Target, the ribonuclease VapC from an uncultured Sulfurovum species: MIYLDTNVLIYATLSSVDTASQQEKAIEILKELIDNDELLLSNLNLLEYTFVMNKAQEDSNKIENALELFQTFVQDETKGFNLDLMKMLNNDYAYKNSFDLYHVAFAKHNQCQKIFTFDKGFKKFIDICEIEIDIL

Starting binder, a 118-residue nanobody: QVQLVESGGGLVQAGGSLRLSCVVSGSSLAIVRWGWYRQAPGKQRELVAAIFFPGHIEYVDSVKGRFTISKDNAKKTVYLQMNSLKPEDTADYFCNLERGSRKRQDVWGQGTQVTVSS

The predicted pose of the binder on its target:
């Protein structure tokens, strides 16, 4: 399974982007993962997507259609997930951003092989998990 | 409970144009792909054109530059504009809709016949 940071979903579906090549890359990744049945998402992806797309004033029908698709790839959190998240939060003040750490902990807990993100800030997690982090 | 109804087929001379329509009724949530397929007599059904969520489009090589797939979300309709038609485009054309999930689910229309005379 391969996990996506929410910004990949956002870039794939934004009406207007500064860099068309980043959008094309995000769409290609999303299509490949769906076609290969390798995509894993979290409930946090749905929440962040909703907030960001509404703040960008995207069409509400577009957002709803995307969420109806994305939710079919969501794995619910398990009781053990909270322990994994807490261990990572306690590691260093550099991990103060709970949302980024949530994504990494979720992918680790579900034994994902890779994370895709556009956020260069994910570099700080490369040395603390066995998951390949692919910064686009 | 998703149903697909194709229309717009018919007889046309080579070099002519047709526009196929596919109206989607019922629940259309979680759609990954909208597609047009065709099947000529004695041949297997083949993909003609598809739109993948959120908008990536693919065509079979034999129709590139001649056919255009599009959709109108408000009308829940998928179109296939067919220009510069050739006799080898003669087939039954089928609308297809693939729902996103770990278990992919295809929905098919009944088809519309396109006949291209030389």

The site was mostly helical. Target residues Thr13, Ile27, Leu30, Ile34, Leu69, Phe70 and Phe73 formed a largely hydrophobic surface, bordered by Lys31, Asp35, Asp37, Glu68 and Thr72. The nanobody approached it with all three binding loops, CDR1 to CDR3. Numbering is sequential along each chain, without an antibody numbering scheme. All structures and binding effects were computed rather than measured, so they may be mistaken.

## Mutant 1

The mutation p.Phe52Trp enlarged a CDR2 ring that rested against target Lys31. The predicted effect was positive, and this became the best design so far. Trp52 still lay against the lysine, while binder Val32 reached target Leu69, and binder Asn73 touched target Asn61 and hydrogen-bonded to Asn65. The larger ring may have helped indirectly, by shifting how the nanobody sat.

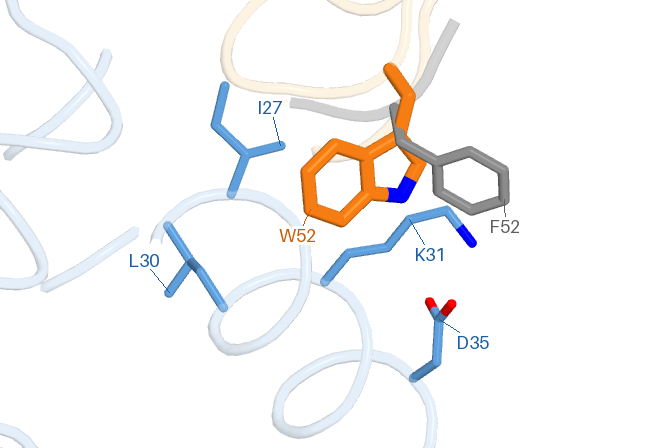
Position 52 in p.Phe52Trp, with the old side chain gray, the new one orange, and target Ile27, Leu30, Lys31 and Asp35 blue. Here and below, any dashes link polar atoms that lie close in one sampled model; only those that persist from model to model count as bonds in the text.

## Mutant 2

In p.Ala30Gly/p.Trp52Phe/p.Gly100Ala, binder Ala30 had touched target Leu69, Trp52 had met Lys31, and Gly100 in CDR3 had grazed Leu69 and Thr72. This mutant was predicted to bind far more weakly and was dropped. No reliable binding geometry emerged. Losing the alanine methyl group could have loosened CDR1, but the mutations could not be judged separately.

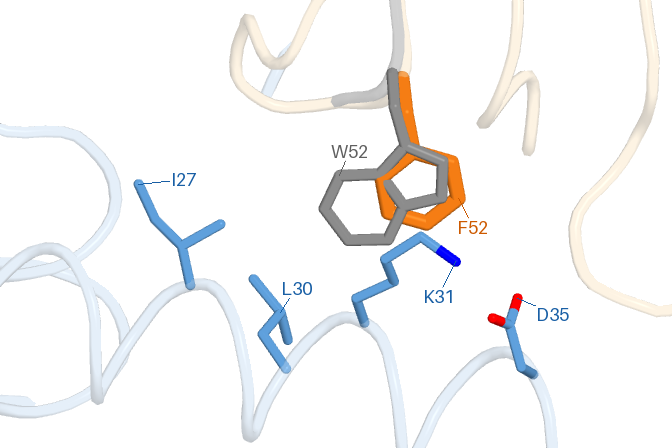
The p.Trp52Phe mutation near target Ile27, Leu30, Lys31 and Asp35.

## Mutant 3

The combination p.Val32Ile/p.Trp52Phe/p.Gly100Asn replaced a CDR1 valine lying against target Ile34 and Leu69, the tryptophan on Lys31, and the glycine near Leu69 and Thr72. It was predicted to bind more tightly, and all three mutations were kept.

Binder Ile32 retained the valine's partners, Phe52 now spanned target Ile27, Leu30, Lys31 and Ile34, and Asn100 hydrogen-bonded to target Thr72 while packing against it and Phe73. Binder Arg33 formed a salt bridge with target Asp35, Arg104 switched from Asp35 to Asp37, and binder Asn73 lost its contacts. Fuller hydrophobic coverage and the new hydrogen bond plausibly worked together.

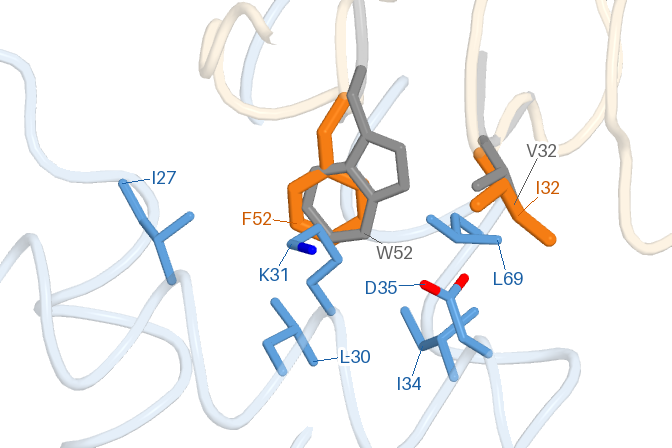
The p.Val32Ile/p.Trp52Phe pair with target Ile27, Leu30, Lys31, Ile34, Asp35 and Leu69.

## Mutant 4

With p.Ile31Pro, proline replaced a CDR1 residue that only brushed target Leu69. The predicted effect was negative, so isoleucine stayed. Proline brushed the same leucine, but binder Phe52 lost touch with target Leu30. Proline restricts the backbone and may have disturbed the neighboring loops.

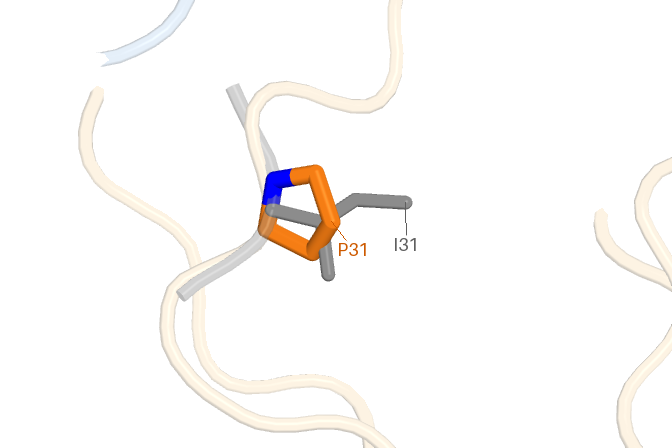
The p.Ile31Pro mutation, with no target residue near enough to draw.

## Mutant 5

In p.Phe52Ile/p.Asn100Leu, aliphatic side chains replaced the ring covering target Ile27, Leu30, Lys31 and Ile34 and the amide bonded to Thr72. Binding was predicted to be much weaker, and neither was retained. The model found no dependable placement for the nanobody, possibly because a flat packing surface and a hydrogen bond were removed together.

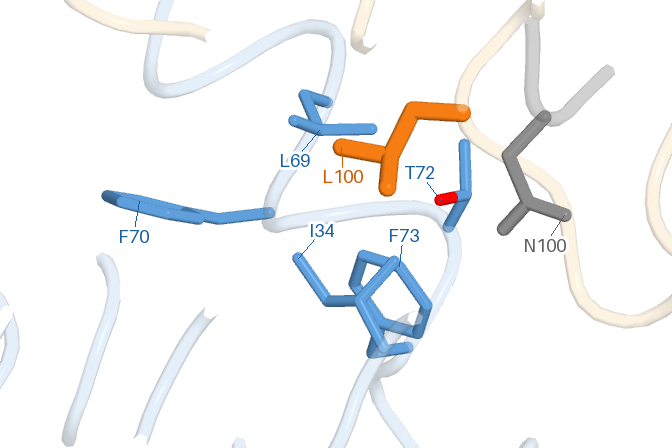
The p.Asn100Leu mutation laid onto the earlier design's pose, near target Ile34, Leu69, Phe70, Thr72 and Phe73.

## Mutant 6

The mutations p.Ala30Val/p.Phe52Tyr/p.Phe53Asn altered the alanine on target Leu69 and both CDR2 phenylalanines. Phe52 had covered the Ile27 to Ile34 stretch, and Phe53 had contacted target Thr13, Leu30, Ala66, Leu69 and Phe70. The predicted effect was strongly negative, and the set was discarded. The complex could not be modelled with confidence. A small polar residue in Phe53's hydrophobic surroundings was a likely cost, though the other mutations may have contributed.

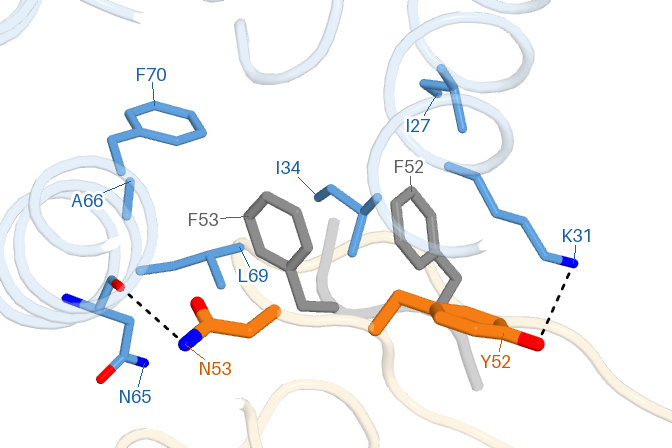
The p.Phe52Tyr/p.Phe53Asn pair near target Ile27, Lys31, Ile34, Ala66, Leu69 and Phe70.

## Mutant 7

Alone, p.Phe52Glu put an acid in place of the ring against target Ile27, Leu30, Lys31 and Ile34. The mutant was predicted to bind far more weakly, so phenylalanine remained. No trustworthy arrangement was found. Despite the nearby lysine, this spot probably needed nonpolar packing, and burying a carboxylate is costly.

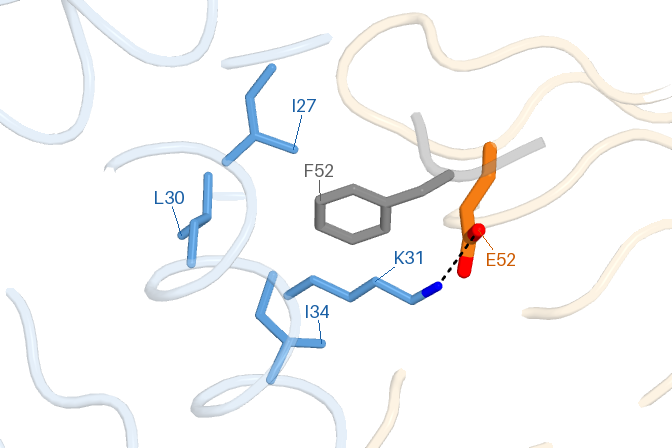
The p.Phe52Glu mutation beside target Ile27, Leu30, Lys31 and Ile34.

## Mutant 8

Here p.Asn100Leu was tested by itself, replacing the residue that hydrogen-bonded to target Thr72 and touched Phe73. Its predicted effect was large and negative, and it was not kept. Leucine packed against target Leu69 and Phe73 but could not form the hydrogen bond. Binder Asn73 regained its earlier contacts, while Arg33 lost target Asp35 and Phe52 lost Ile27 and Leu30. Leucine apparently displaced the nanobody from its better fit.

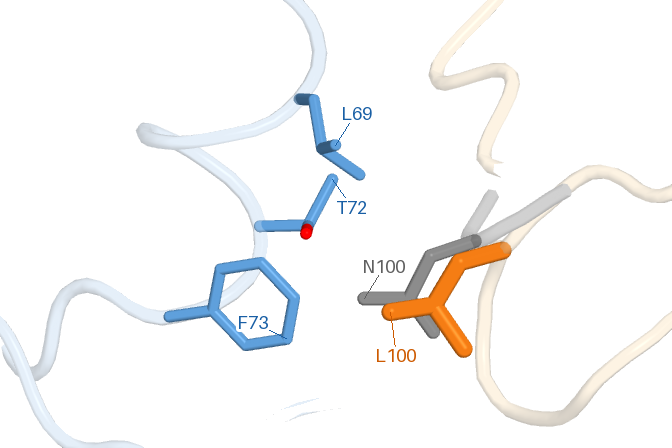
The p.Asn100Leu mutation with target Leu69, Thr72 and Phe73.

## Mutant 9

The pair p.Ala30Ser/p.Phe53Trp changed the alanine on target Leu69 and the ring among Thr13, Leu30, Ala66, Leu69 and Phe70. Much weaker binding was predicted, leaving the best design so far unchanged. Yet both positions kept their partners, and Ser30 added a hydrogen bond to the backbone of target Glu68. The contacts did not explain the loss.

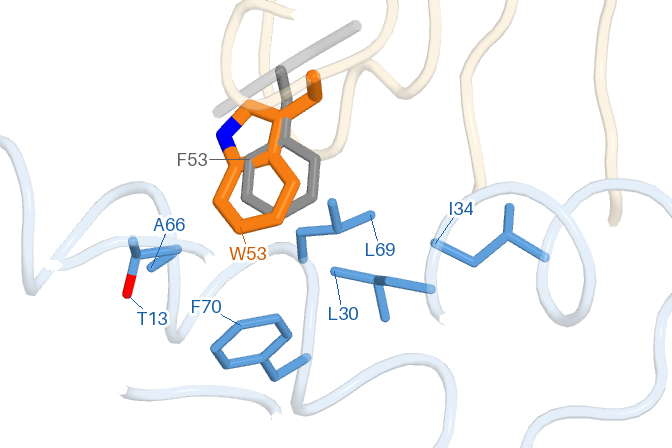
The p.Phe53Trp mutation among target Thr13, Leu30, Ile34, Ala66, Leu69 and Phe70.

## Mutant 10

In p.Ile31Val/p.Lys103Gly, the binder's isoleucine had skimmed target Leu69, and its CDR3 lysine had no lasting partner. The predicted effect was positive, and both mutations were carried forward. Val31 skimmed the same leucine and Gly103 made no stable contact, so the interface offered no clear reason for the gain.

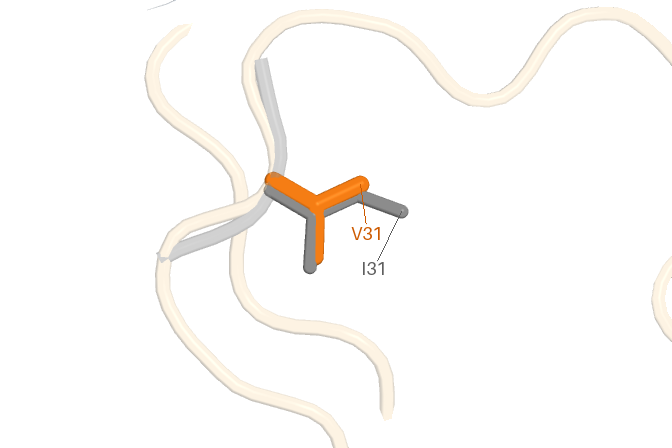
The p.Ile31Val mutation, with no target residue close enough to show.

## Mutant 11

The mutations p.Leu29Ser/p.His56Ser/p.Glu58Asp shortened three binder side chains. Leu29 had rested on target Glu68, His56 on Ile27, and Glu58 had formed a salt bridge with Lys31. This mutant was predicted to bind more tightly and became the best design so far.

Ser29 still met Glu68, Ser56 only grazed Ile27 and Lys31, and Asp58 preserved the salt bridge, while binder Phe53 lost target Ala66. Smaller polar residues may have suited the charged rim, although no single mutation could be credited.

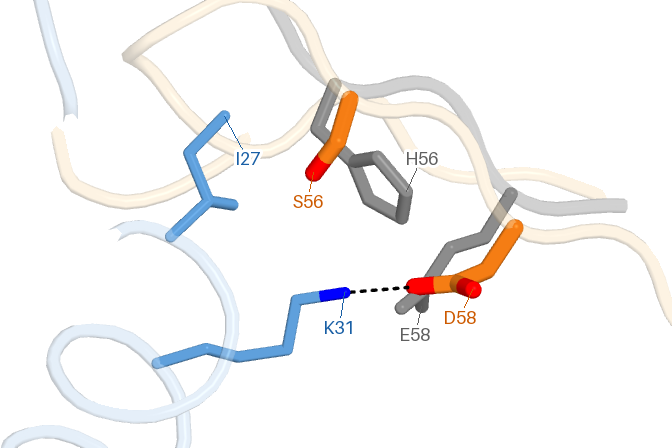
The p.His56Ser/p.Glu58Asp pair near target Ile27 and Lys31.

## Mutant 12

The reversion p.Asn100Gly removed the side chain bonded to target Thr72 and resting on Phe73. A negative effect was predicted, so asparagine was retained. Glycine made only glancing contact with target Leu69 and Thr72, and binder Arg104 moved its backbone hydrogen bond from target Ile34 to Asp35. Together with the leucine result, this suggested that the amide's bond to Thr72 mattered.

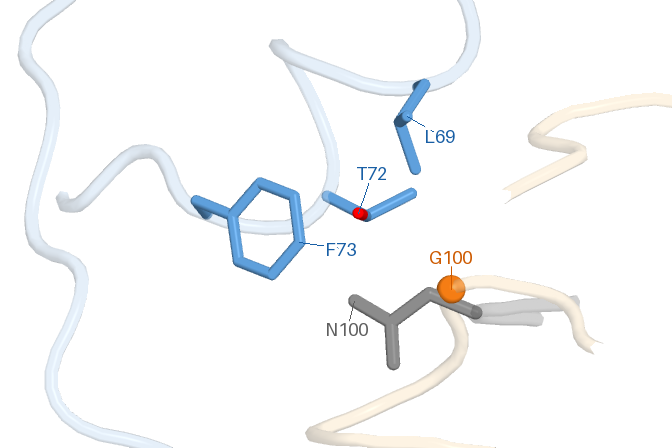
The p.Asn100Gly mutation near target Leu69, Thr72 and Phe73.

## Mutant 13

In p.Ser28Val/p.Pro54Asp/p.Ser101Asp, neither binder serine had a regular partner, whereas Pro54 had packed against target Thr13 and Ile27. The mutant was predicted to bind much more weakly and was set aside. Asp54 only brushed target Ala12, Thr13 and Ile27, Val28 grazed Glu68, and Asp101 found no steady partner. Binder Ala30 also lost target Leu69. Exchanging a rigid, nonpolar proline for a charge was one plausible cause.

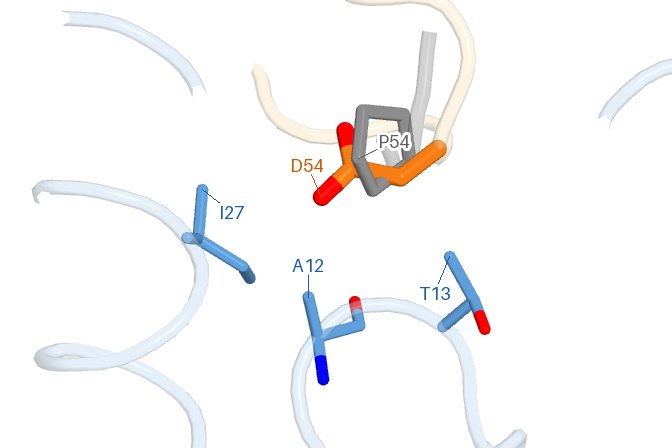
The p.Pro54Asp mutation beside target Ala12, Thr13 and Ile27.

## Mutant 14

The combination p.Phe52Leu/p.Pro54Glu/p.Asn100Ser replaced the ring on the target's Ile27 to Ile34 stretch, the proline on Thr13 and Ile27, and the asparagine on Thr72 and Phe73. The predicted effect was strongly negative, and none was adopted. With no credible model of the complex, the loss could not be assigned, though each mutation altered an established contact.

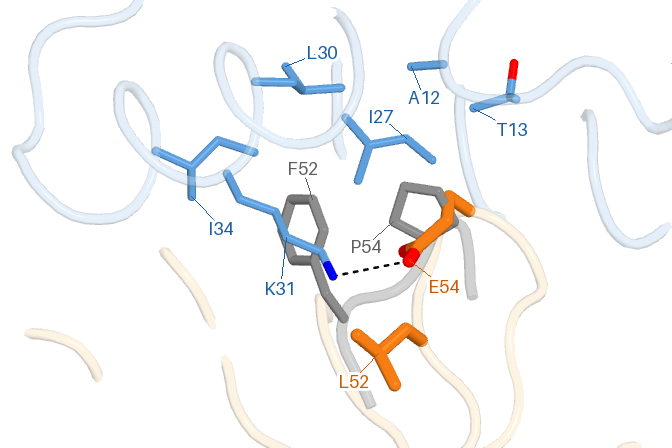
The p.Phe52Leu/p.Pro54Glu pair near target Ala12, Thr13, Ile27, Leu30, Lys31 and Ile34.

## Mutant 15

In p.Ser29Asn/p.Phe52Leu, binder Ser29 had touched target Glu68, and Phe52 had covered Ile27, Leu30, Lys31 and Ile34. Far weaker binding was predicted, and the pair was rejected. Asn29 kept Glu68, but Leu52 merely grazed Lys31. Binder Phe53 regained target Ala66, the salt bridges from binder Arg33 and Asp58 disappeared, and binder Glu98 moved away from the like-charged target Asp35. Leucine probably could not replace the ring's broad face, though it was not tested alone.

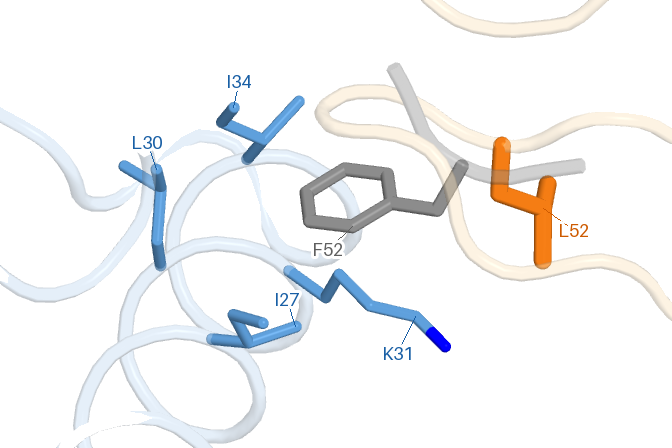
The p.Phe52Leu mutation with target Ile27, Leu30, Lys31 and Ile34.

## The resulting design

The best design overall was mutant 11: QVQLVESGGGLVQAGGSLRLSCVVSGSSSAVIRWGWYRQAPGKQRELVAAIFFPGSIDYVDSVKGRFTISKDNAKKTVYLQMNSLKPEDTADYFCNLERNSRGRQDVWGQGTQVTVSS

It carried p.Leu29Ser/p.Ile31Val/p.Val32Ile/p.His56Ser/p.Glu58Asp/p.Gly100Asn/p.Lys103Gly. Its interface was confidently modelled, and it was predicted to bind far more tightly than the starting nanobody.

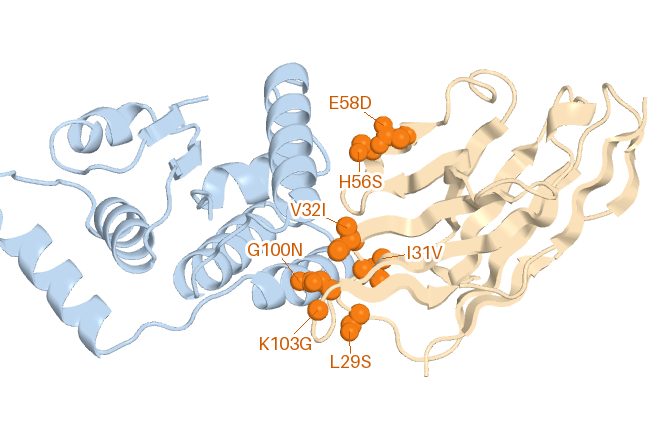
The final complex, with the target pale blue, the binder pale orange, and side chains that differ from the start as orange spheres.

The predictions favored a hydrophobic center on the binder: Phe52 over target Ile27, Leu30, Lys31 and Ile34, Phe53 against Leu30, Leu69 and Phe70, and Pro54 on Thr13 and Ile27. Tryptophan also served at position 52 in the starting background. Binder Ala30 and Ile32 added nonpolar contact with target Leu69, with Ile32 also reaching Ile34.

At the edges, the preferred design had matching polar groups. Binder Asn100 hydrogen-bonded to target Thr72, an acid at binder position 58 paired with Lys31, and binder Arg33 and Arg104 paired with Asp35 and Asp37. Serine was accommodated at binder positions 29 and 56.

Single mutations argued against glutamate at binder position 52, proline at 31, and leucine or glycine at 100. Less directly, the combined mutants disfavored aliphatic residues at 52, acids at 54, and replacing Ala30 or Phe53.